Designing a nanobody against a DUF493 protein

The target is a DUF493 domain-containing protein from Flavobacteriales, and the sequence used may be a single domain of it. The binding site spans helices, strands and loops, including the C-terminal end of the chain.

Target sequence: MTSSQNSEEFYQRFLEKLKISHSWPGMYMFKFIMPTNSSYVDELILIFKDFDINISKKYSSNRKFLSISINIRLDLPEEVIKLYKKTRHFKGLIRL

Starting nanobody (VHH): EVQLVESGGGLVQAGDSLRLSCTASGRTIDDLITAWFRQAPGKEREFVSVIIPSADAIDYADSVRGRFSISADSAKNTVYLQMNSLKPEDTAVYYCAVTGLGRIDFAPDADSYEHWGQGTQVTVSS

Structure prediction before any mutation:
């Protein structure tokens, strides 16, 4: 099955939903799930280093997955999209 | 082949609670990402909640956060959606959907899900 997630069309729909579901400026929560031994954890966090953030980490009970939640203050919903696009190369990353 | 059966819908009054069930066959829910979506007449399908049992991960749409809770019972191969403090705007057909862990980038995106149930109607009257 070919993915229906054309990058630009998907992000445009997502952007429109963000405008109505959140207040801007305001808080947005990124939730990332990845294999516990992923080599890119530090690189993922660095994407957010220049923002006002609170980060929490949690391992699954079976210790196979790491959950990273990043609560971030953003001025515009377009910034959420820009940040997601910076994560696109991380193998096995699930964005909640 | 994964098949899904939803149940638990019905007609209730505002403020009431309902619990929806999604029972899977063909694969264990422990290997799947399971989500609930809903669709009101004339509207697009809307993300409601997601659970990834193997990752102990749960998320909700903002419109239901604090009112709805999602859970899984691996022994019964069933995912539940507990819906509390129901409002007329929660009226919709509710669908469960699943996909494998390696097949998804964005859990709230309906296009990411390979298998869908037939849906169960929830109607909330004033």
């Amino acid at each position: 099955m070919t993915s229906s997630q054309n990058s630009e069309e998907f992000y445009q729909r997502f952007l429109e939903k963000l405008k109505i579901s959140h207040s801007w400026p305001g808080m947005y929560m990124f939730k990332f799930i990845m294999p516990t031994n992923s080599s890119y954890v530090d690189e993922l966090i660095l994407i957010f280093k220049d923002f006002d953030i609170n980060i929490s980490k949690k391992y699954s009970s079976n210790r196979k997955f790491l959950s990273i939640s990043i609560n971030i203050r953003l001025d515009l919903p377009e910034e959420v999209i820009k940040l997601y696009k910076k994560t696109r190369h991380f193998k096995g990353l699930i964005r909640l | 082949e994964v098949q899904l059966v939803e149940s638990g819908g019905g007609l209730v009054q505002a403020g009431d609670s309902l619990r929806l069930s999604c029972t899977a066959s063909g694969r264990t829910i422990d290997d799947l990402i399971t989500a609930w979506f809903r669709q009101a007449p004339g509207k697009e399908r809307e993300f409601v909640s997601v659970i990834i049992p193997s990752a102990d991960a749960i998320d909700y749409a903002d419109s239901v956060r604090g009112r709805f809770s999602i859970s899984a019972d691996s022994a019964k191969n069933t995912v539940y959606l507990q819906m509390n403090s129901l409002k007329p705007e929660d009226t919709a057909v509710y669908y469960c959907a699943v996909t494998g862990l390696g097949r998804i980038d964005f859990a709230p995106d309906a296009d990411s899900y390979e298998h869908w149930g037939q849906g169960t109607q929830v109607t909330v009257s004033s």

All structures and binding effects described here are computed, and none has been measured. Residues are numbered sequentially along each chain, not by an antibody scheme. Substitutions always refer to the binder and are made on the working design, the best so far, which also serves as the comparison.

What does V50D+S54A+D56L+S112N do to the starting nanobody? In CDR2, Val50 grazes target Leu96, the Ser54 backbone hydrogen-bonds to target Asn62, and Asp56 rests on target Ser60 while hydrogen-bonding to Ser61. In CDR3, Ser112 hydrogen-bonds to target Gln5.

Prediction: Predicted affinity decreases sharply, and no reliable binding arrangement emerges. Leucine cannot make aspartate's side-chain hydrogen bonds, which may contribute. The starting sequence remains the working design.

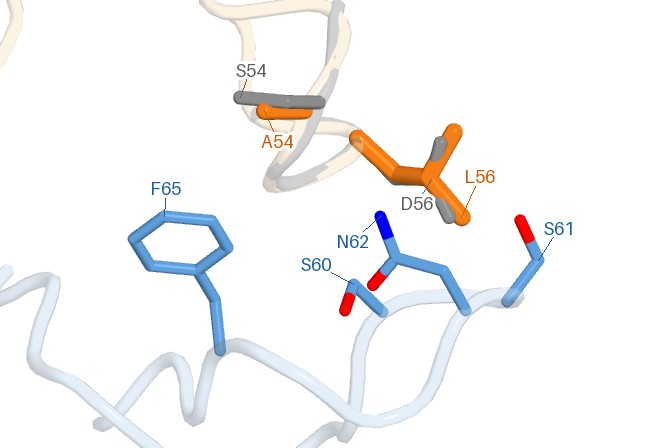
S54A+D56L overlaid on the earlier pose, with old side chains gray, new ones orange, and target Ser60, Ser61, Asn62 and Phe65 blue. Here and below, any dashes link polar atoms that lie close in one sampled model; a bond that most other predictions lack is treated as absent in the text.

How does V50M+D56P+F106Y+A107E fare? Binder Val50 and Asp56 start with the same contacts. In CDR3, Phe106 lies against target Phe10, Tyr11, Tyr84 and Arg95, while Ala107 touches target Leu96 and shares a backbone hydrogen bond with Arg95.

Prediction: The set is predicted to be very damaging, leaving the binder's placement uncertain. Proline may distort CDR2, and glutamate may sit poorly beside a leucine, but neither is tested alone.

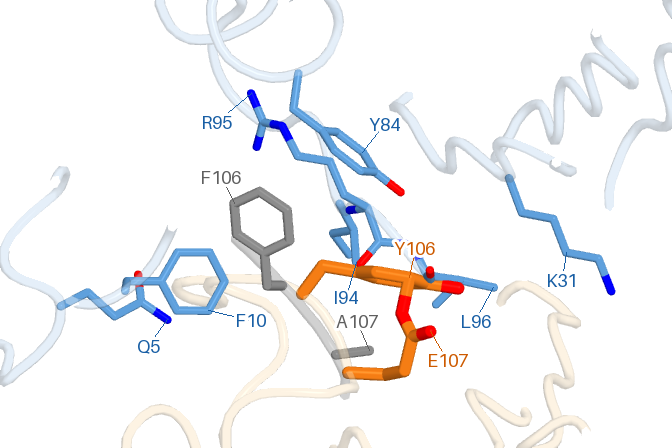
F106Y+A107E overlaid on the earlier pose, near target Phe10, Tyr84, Arg95 and Leu96.

What follows from D56W+A57M+L101M+D111Q? Binder Asp56 holds target Ser60 and Ser61, and Ala57 touches target Ile33. In CDR3, Leu101 meets target Phe65 and Asp111 forms a salt bridge with target Arg13.

Prediction: There is a large decrease in predicted affinity. Trp56 still bonds to target Ser61 and both methionines reach additional residues, but the salt bridge disappears, as does the bond from binder Ser54 to target Asn62. Extra bulk may displace CDR2.

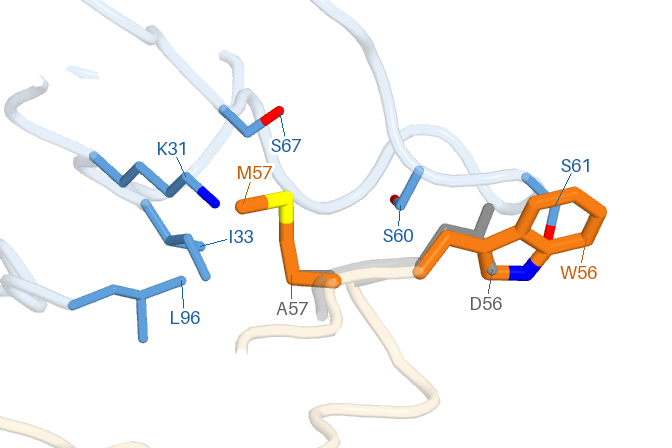
D56W+A57M beside target Ile33, Ser60, Ser61, Ser67 and Leu96.

What about I33M+S54A+D56M+F106N? Binder Ile33, in CDR1, contacts target Ile94. Binder Ser54 and Asp56 engage the target's Ser60 to Asn62 loop, and Phe106 sits in the target's aromatic patch around Phe10.

Prediction: Predicted affinity decreases. Met33 keeps its contact and Ala54 reaches target Ser60 and Phe65, but Met56 makes no hydrogen bonds. Asn106 bonds to target Arg95 while leaving Tyr11 and Tyr84. The losses plausibly outweigh the gains.

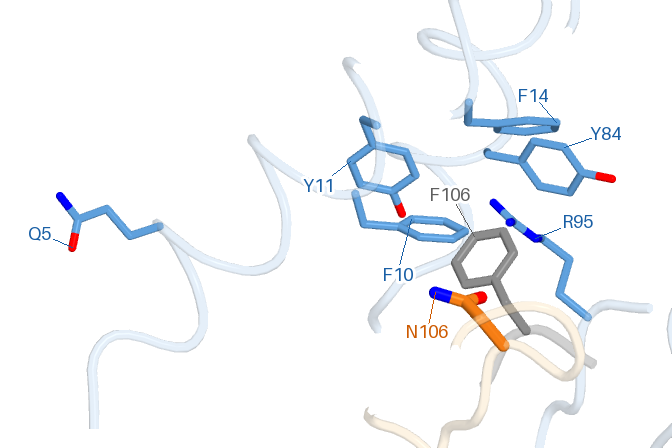
F106N among target Phe10, Tyr11, Tyr84 and Arg95.

Does F106E alone change anything? It puts an acid where the binder's ring meets the target's aromatic patch and Arg95.

Prediction: The substitution is predicted to be tolerated, with no clear gain, and is not kept. Glu106 retains some packing, hydrogen-bonds to target Tyr11 and forms a salt bridge with Arg95. These polar contacts may compensate for the missing ring.

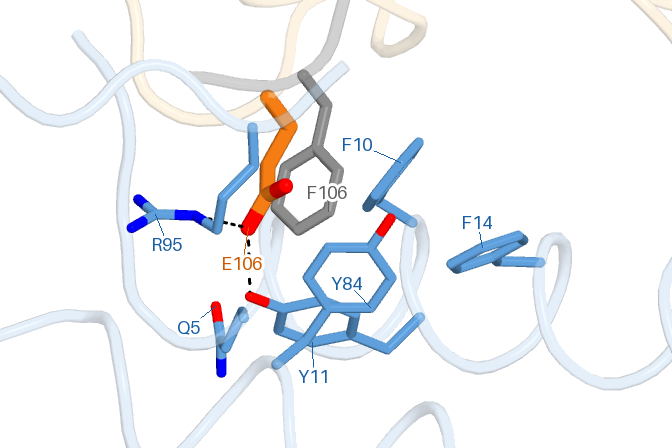
F106E with target Phe10, Tyr11, Tyr84 and Arg95.

What happens with A55V? This small CDR2 alanine lies against target Phe65.

Prediction: Predicted affinity decreases greatly. Val55 adds contact with target Ile33, yet binder Ile52, Ser54 and Asp56 lose their respective contacts with target Ile94, Asn62 and Ser60. The branched side chain probably wedges the loop away, so one added contact can cost its neighbours theirs.

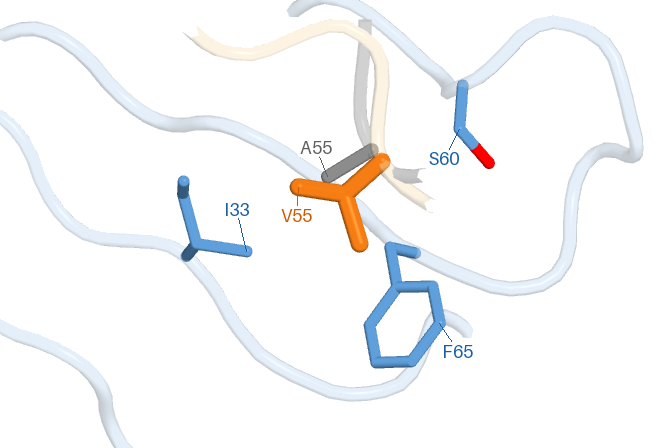
A55V near target Ile33, Ser60 and Phe65.

How does A57I compare? It enlarges another CDR2 alanine, the one touching target Ile33.

Prediction: Predicted affinity is essentially unchanged, and alanine stays. Ile57 reaches target Leu96 as well, while binder Asp59 loses that contact and binder Ile52 leaves target Ile94. There seems to be more room here than at position 55, though filling it only trades contacts.

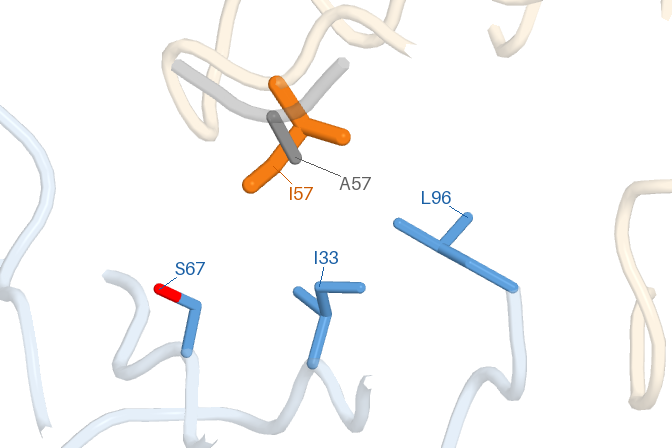
A57I beside target Ile33, Ser67 and Leu96.

What is the effect of S54D? Binder Ser54 bonds to target Asn62 through its backbone.

Prediction: Aspartate is predicted to be tolerated but no better, so it is not adopted. It keeps the backbone bond and adds a further bond to target Asn62, a salt bridge with Lys64 and packing against Phe65. The cost of stripping water from a charge may cancel these gains.

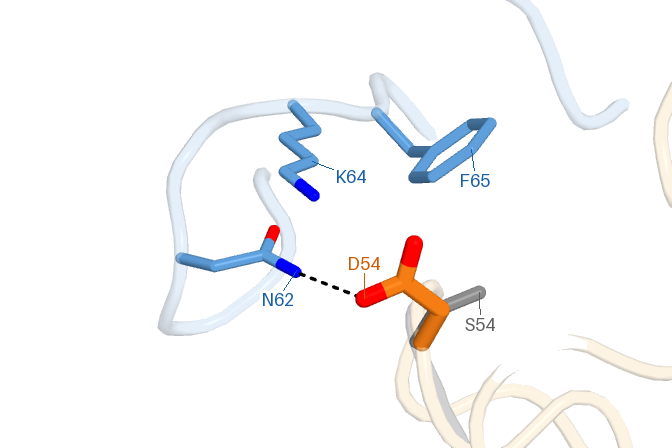
S54D with target Asn62, Lys64 and Phe65.

Where does A57F+F106Q+D109S+D111T lead? Binder Ala57 touches target Ile33, Phe106 and Asp109 both meet target Phe10 in the aromatic patch, and Asp111 pairs with target Arg13.

Prediction: This design is predicted to be severely damaging to binding. Phe57 gains target Leu96 and Ser109 stays on target Phe10, but Gln106 loses target Tyr11 and Arg95, and Thr111 cannot form the salt bridge. A looser CDR3 is one possible cause.

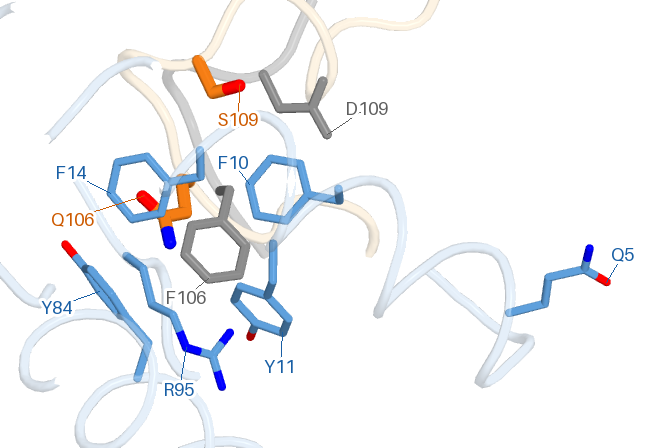
F106Q+D109S near target Phe10, Tyr11, Tyr84 and Arg95.

What does I104S bring? It swaps a hydrophobic CDR3 residue resting on target Ile94 for a small polar one.

Prediction: Predicted affinity increases, and I104S enters the working design. Ser104 hydrogen-bonds to target Arg95 and the backbone of Phe90. Binder Asp105 loses its salt bridge with target Arg95, while framework Glu44 and Asp62 gain contacts with target Arg13 and Ser21, respectively. A hydroxyl probably suits this loop's exposed backbone better than a hydrocarbon does.

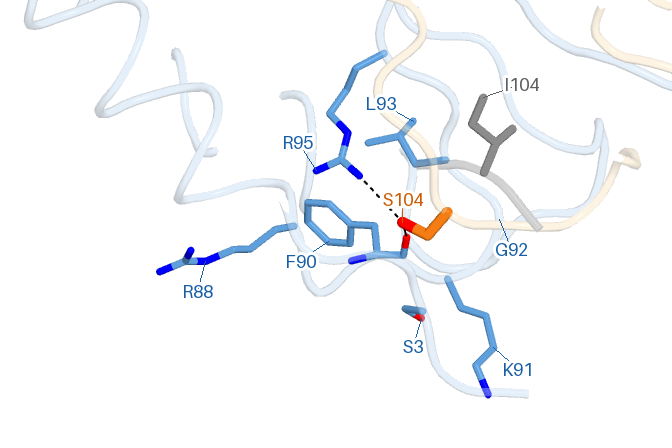
I104S, with the old binder overlaid on the new pose, near target Phe90, Gly92 and Arg95.

How does V50S+D56S+F106Y+S112D perform on this background? Binder Val50 skims target Leu96, Asp56 bonds to target Ser61, Phe106 occupies the aromatic patch, and Ser112 now has no lasting partner.

Prediction: A steep decrease in predicted affinity follows, and the complex cannot be modelled with confidence. Losing Asp56 or adding a hydroxyl to the ring could matter, but there are no dependable contacts to judge by.

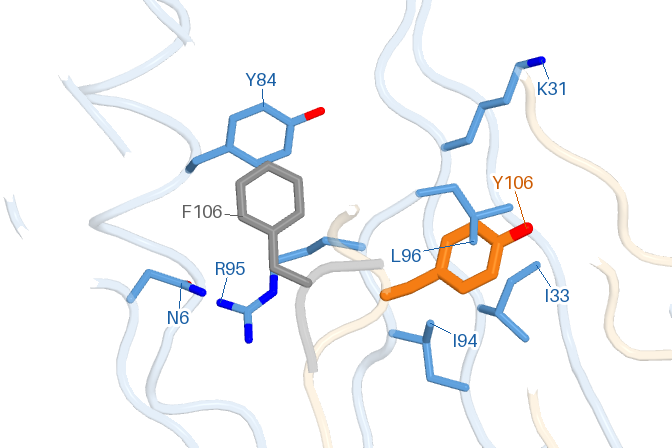
F106Y overlaid on the earlier pose, near target Asn6, Tyr84 and Arg95.

What comes of A55E+G102S+R103L+D105Q? Binder Ala55 sits against target Phe65. Binder Gly102 and Arg103 brush the target loop around Gly92, and Asp105 pairs its backbone with those of target Leu93 and Arg95.

Prediction: The combination is predicted to be highly damaging, with no trustworthy pose. Given the earlier valine result, crowding at position 55 is a reasonable suspect, though unproven here.

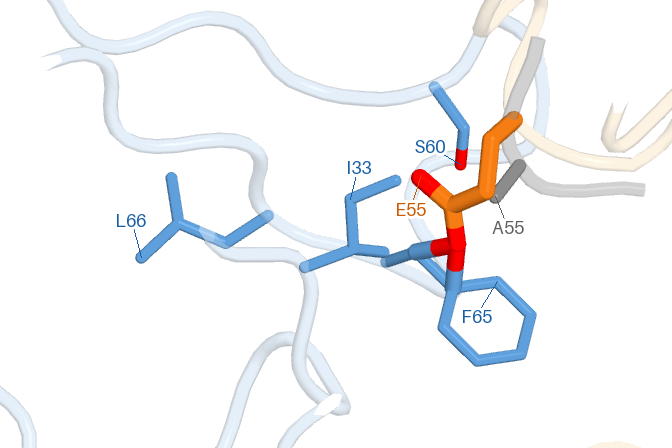
A55E near target Ile33, Ser60, Phe65 and Leu66.

Does F106H shift the balance? In the working design, Phe106 contacts target Asn6, Phe10, Tyr11, Phe14, Tyr84 and Arg95.

Prediction: Predicted affinity holds about level, and phenylalanine is retained. His106 preserves much of the packing and hydrogen-bonds to target Tyr11, although the recently gained framework contacts vanish. As with glutamate, a polar bond may offset reduced packing.

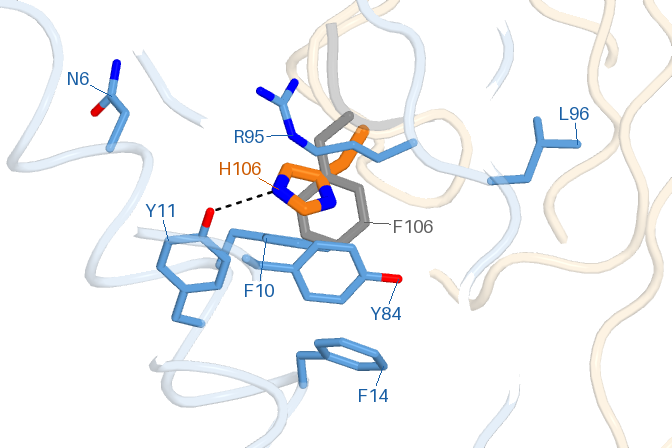
F106H among target Phe10, Tyr11, Phe14, Tyr84 and Arg95.

What does D56T do by itself? Binder Asp56 lies against target Ser60 and hydrogen-bonds to both the backbone and side chain of Ser61.

Prediction: Threonine is predicted to be damaging. It makes the same kinds of contact, so the local picture does not explain the result. Farther away, binder Asp62, Ser104 and Asp105 lose hydrogen bonds, suggesting that aspartate's shape or charge helps set the overall pose.

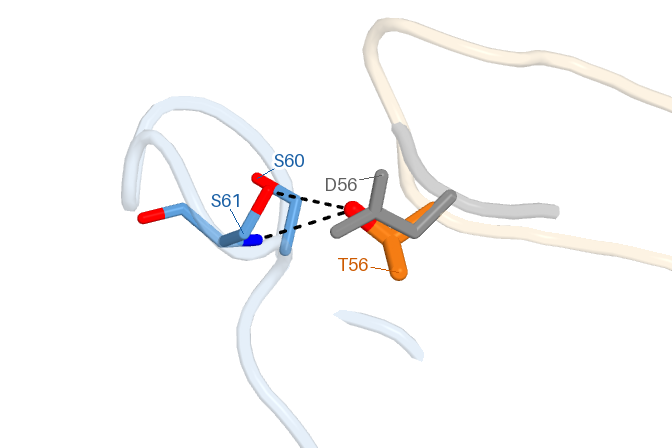
D56T beside target Ser60 and Ser61.

How does T28S+D30S+S54A+D105V turn out? Thr28 and Asp30 in CDR1 have no stable target contacts. Binder Ser54 and Asp105 use their backbones, the former bonding to target Asn62 and the latter to target Leu93 and Arg95.

Prediction: The set is predicted to be advantageous, and all four substitutions join the working design. The backbone bonds survive, while Ala54 adds packing against target Phe65 and Val105 against target Ile94. Binder Ser104 gains a bond to the backbone of target Gly92, though Ala57 leaves target Ile33. Added nonpolar contact is a likely explanation, but no single substitution can be credited.

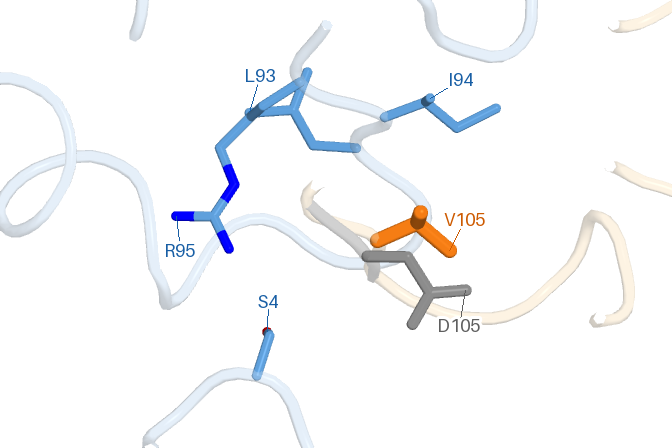
D105V with target Leu93, Ile94 and Arg95.

What results from D56E+R103K+D111E+S112I? Binder Asp56 still holds target Ser60 and Ser61. Binder Arg103 only grazes target Gly92 and Leu93, Asp111 now just brushes target Ser3, and Ser112 lacks a regular partner.

Prediction: Predicted affinity decreases although every charge is preserved. Glu56 keeps the bonds to target Ser61 and Glu111 meets target Ser4, but binder Ala54 loses its bond to target Asn62 and Leu101 leaves target Phe65. The longer acid at position 56 may shift CDR2.

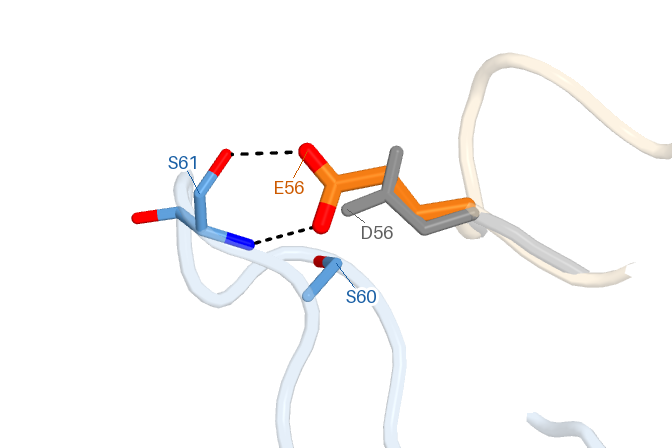
D56E next to target Ser60 and Ser61.

What difference does T99V+G100V+D111G+E114D make? Of these CDR3 residues, Asp111 lightly touches target Ser3 and the others make no persistent contact.

Prediction: The changes are predicted to be tolerated, without benefit, and are not carried forward. The new residues remain largely clear of the target, which probably explains the neutrality, although binder Ala54 slips off target Phe65.

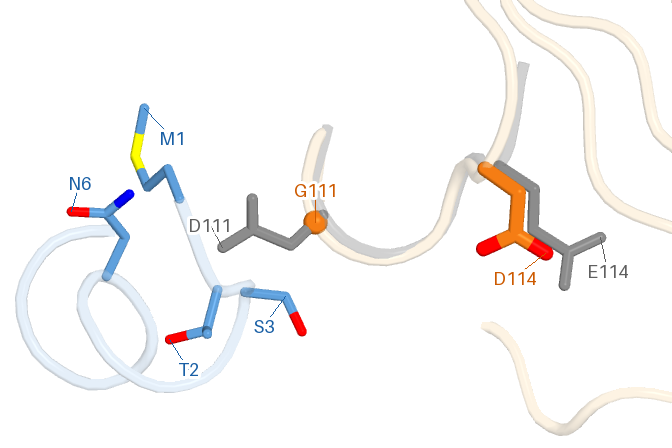
D111G+E114D near target Met1, Thr2, Ser3 and Asn6.

What happens with L101Y+R103Y+A107R+D109E? Binder Leu101 meets target Phe65, Arg103 skims target Gly92 and Leu93, and Ala107 lies along target Arg95 and Leu96. Binder Asp109 bonds to target Asn6 and touches Phe10.

Prediction: Predicted affinity decreases substantially. Most of these contacts persist, but Glu109 lacks the bond to target Asn6, binder Pro108 leaves target Leu96, and binder Asp62 and Ser104 lose hydrogen bonds. Larger side chains may disturb the seating of CDR3.

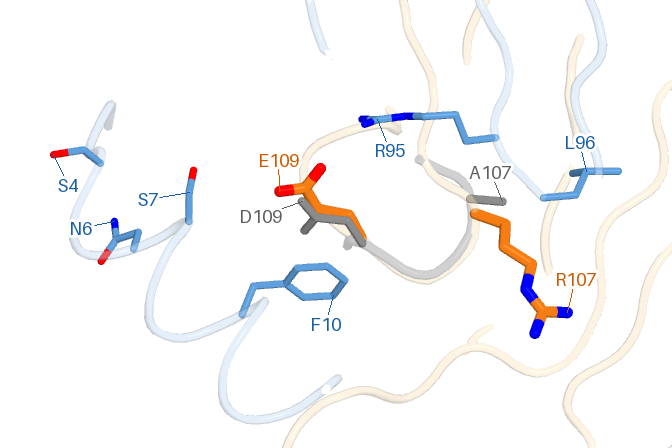
A107R+D109E beside target Asn6, Phe10, Arg95 and Leu96.

How does D59Y+V105I+F106Y+D111K fare? Asp59 in CDR2 forms a salt bridge with target Lys31 and touches Leu96. Binder Val105 rests on target Ile94, Phe106 sits in the aromatic patch, and Asp111 grazes target Ser3.

Prediction: The set is predicted to be damaging and is not kept. Ile105 preserves valine's contacts, but Tyr59 gives up the salt bridge and Tyr106 trades target Tyr84 for Leu96. Either change could contribute.

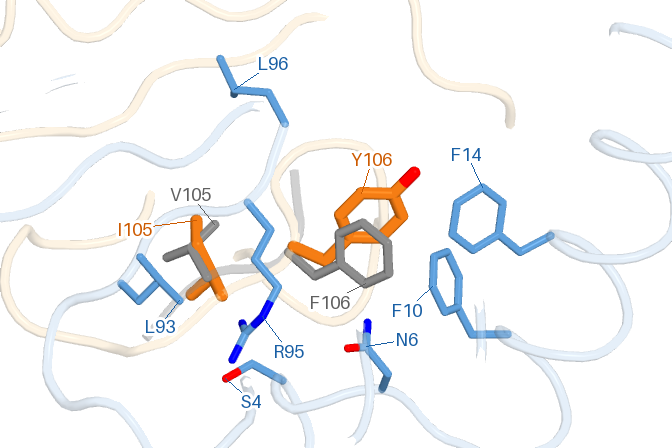
V105I+F106Y among target Phe10, Phe14, Leu93, Arg95 and Leu96.

The best design overall carries T28S+D30S+S54A+I104S+D105V. Its predicted affinity exceeds that of the starting nanobody, and its interface is modelled with confidence.

Final sequence: EVQLVESGGGLVQAGDSLRLSCTASGRSISDLITAWFRQAPGKEREFVSVIIPAADAIDYADSVRGRFSISADSAKNTVYLQMNSLKPEDTAVYYCAVTGLGRSVFAPDADSYEHWGQGTQVTVSS

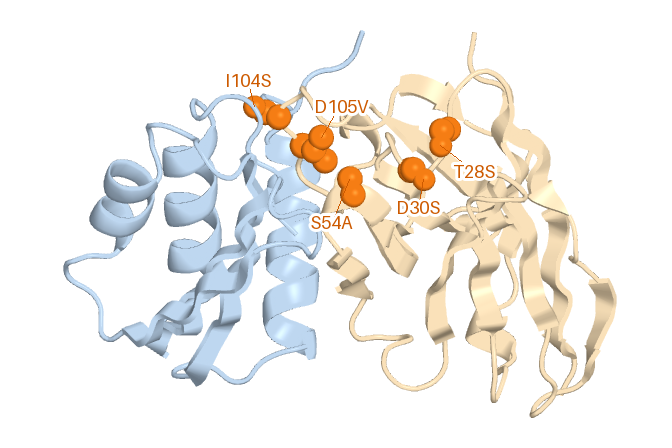
The whole final complex, with the target pale blue, the binder pale orange and side chains that differ from the start as orange spheres.

The predictions favor a binder whose CDR3 runs along the target's C-terminal segment, with positions 105 and 107 supplying backbone hydrogen bonds to target Leu93 and Arg95. Serine at 104, a small side chain able to bond to the target's backbone, is the only gain shown in isolation. Valine at 105 and alanine at 54 add compact nonpolar contacts, but are supported only as part of a group. Position 106 faces the aromatic patch and accepts phenylalanine, or a histidine or glutamate that bonds to target Tyr11. Tyrosine, asparagine and glutamine appear there only in unfavorable combinations.

In CDR2, the predictions favor a small alanine at 55 against target Phe65 and aspartate at 56 against target Ser61. Less directly, they support an acid at 59 opposite target Lys31. They argue against enlarging position 55, replacing Asp56 even conservatively, or loading the contact loops with several bulkier residues at once.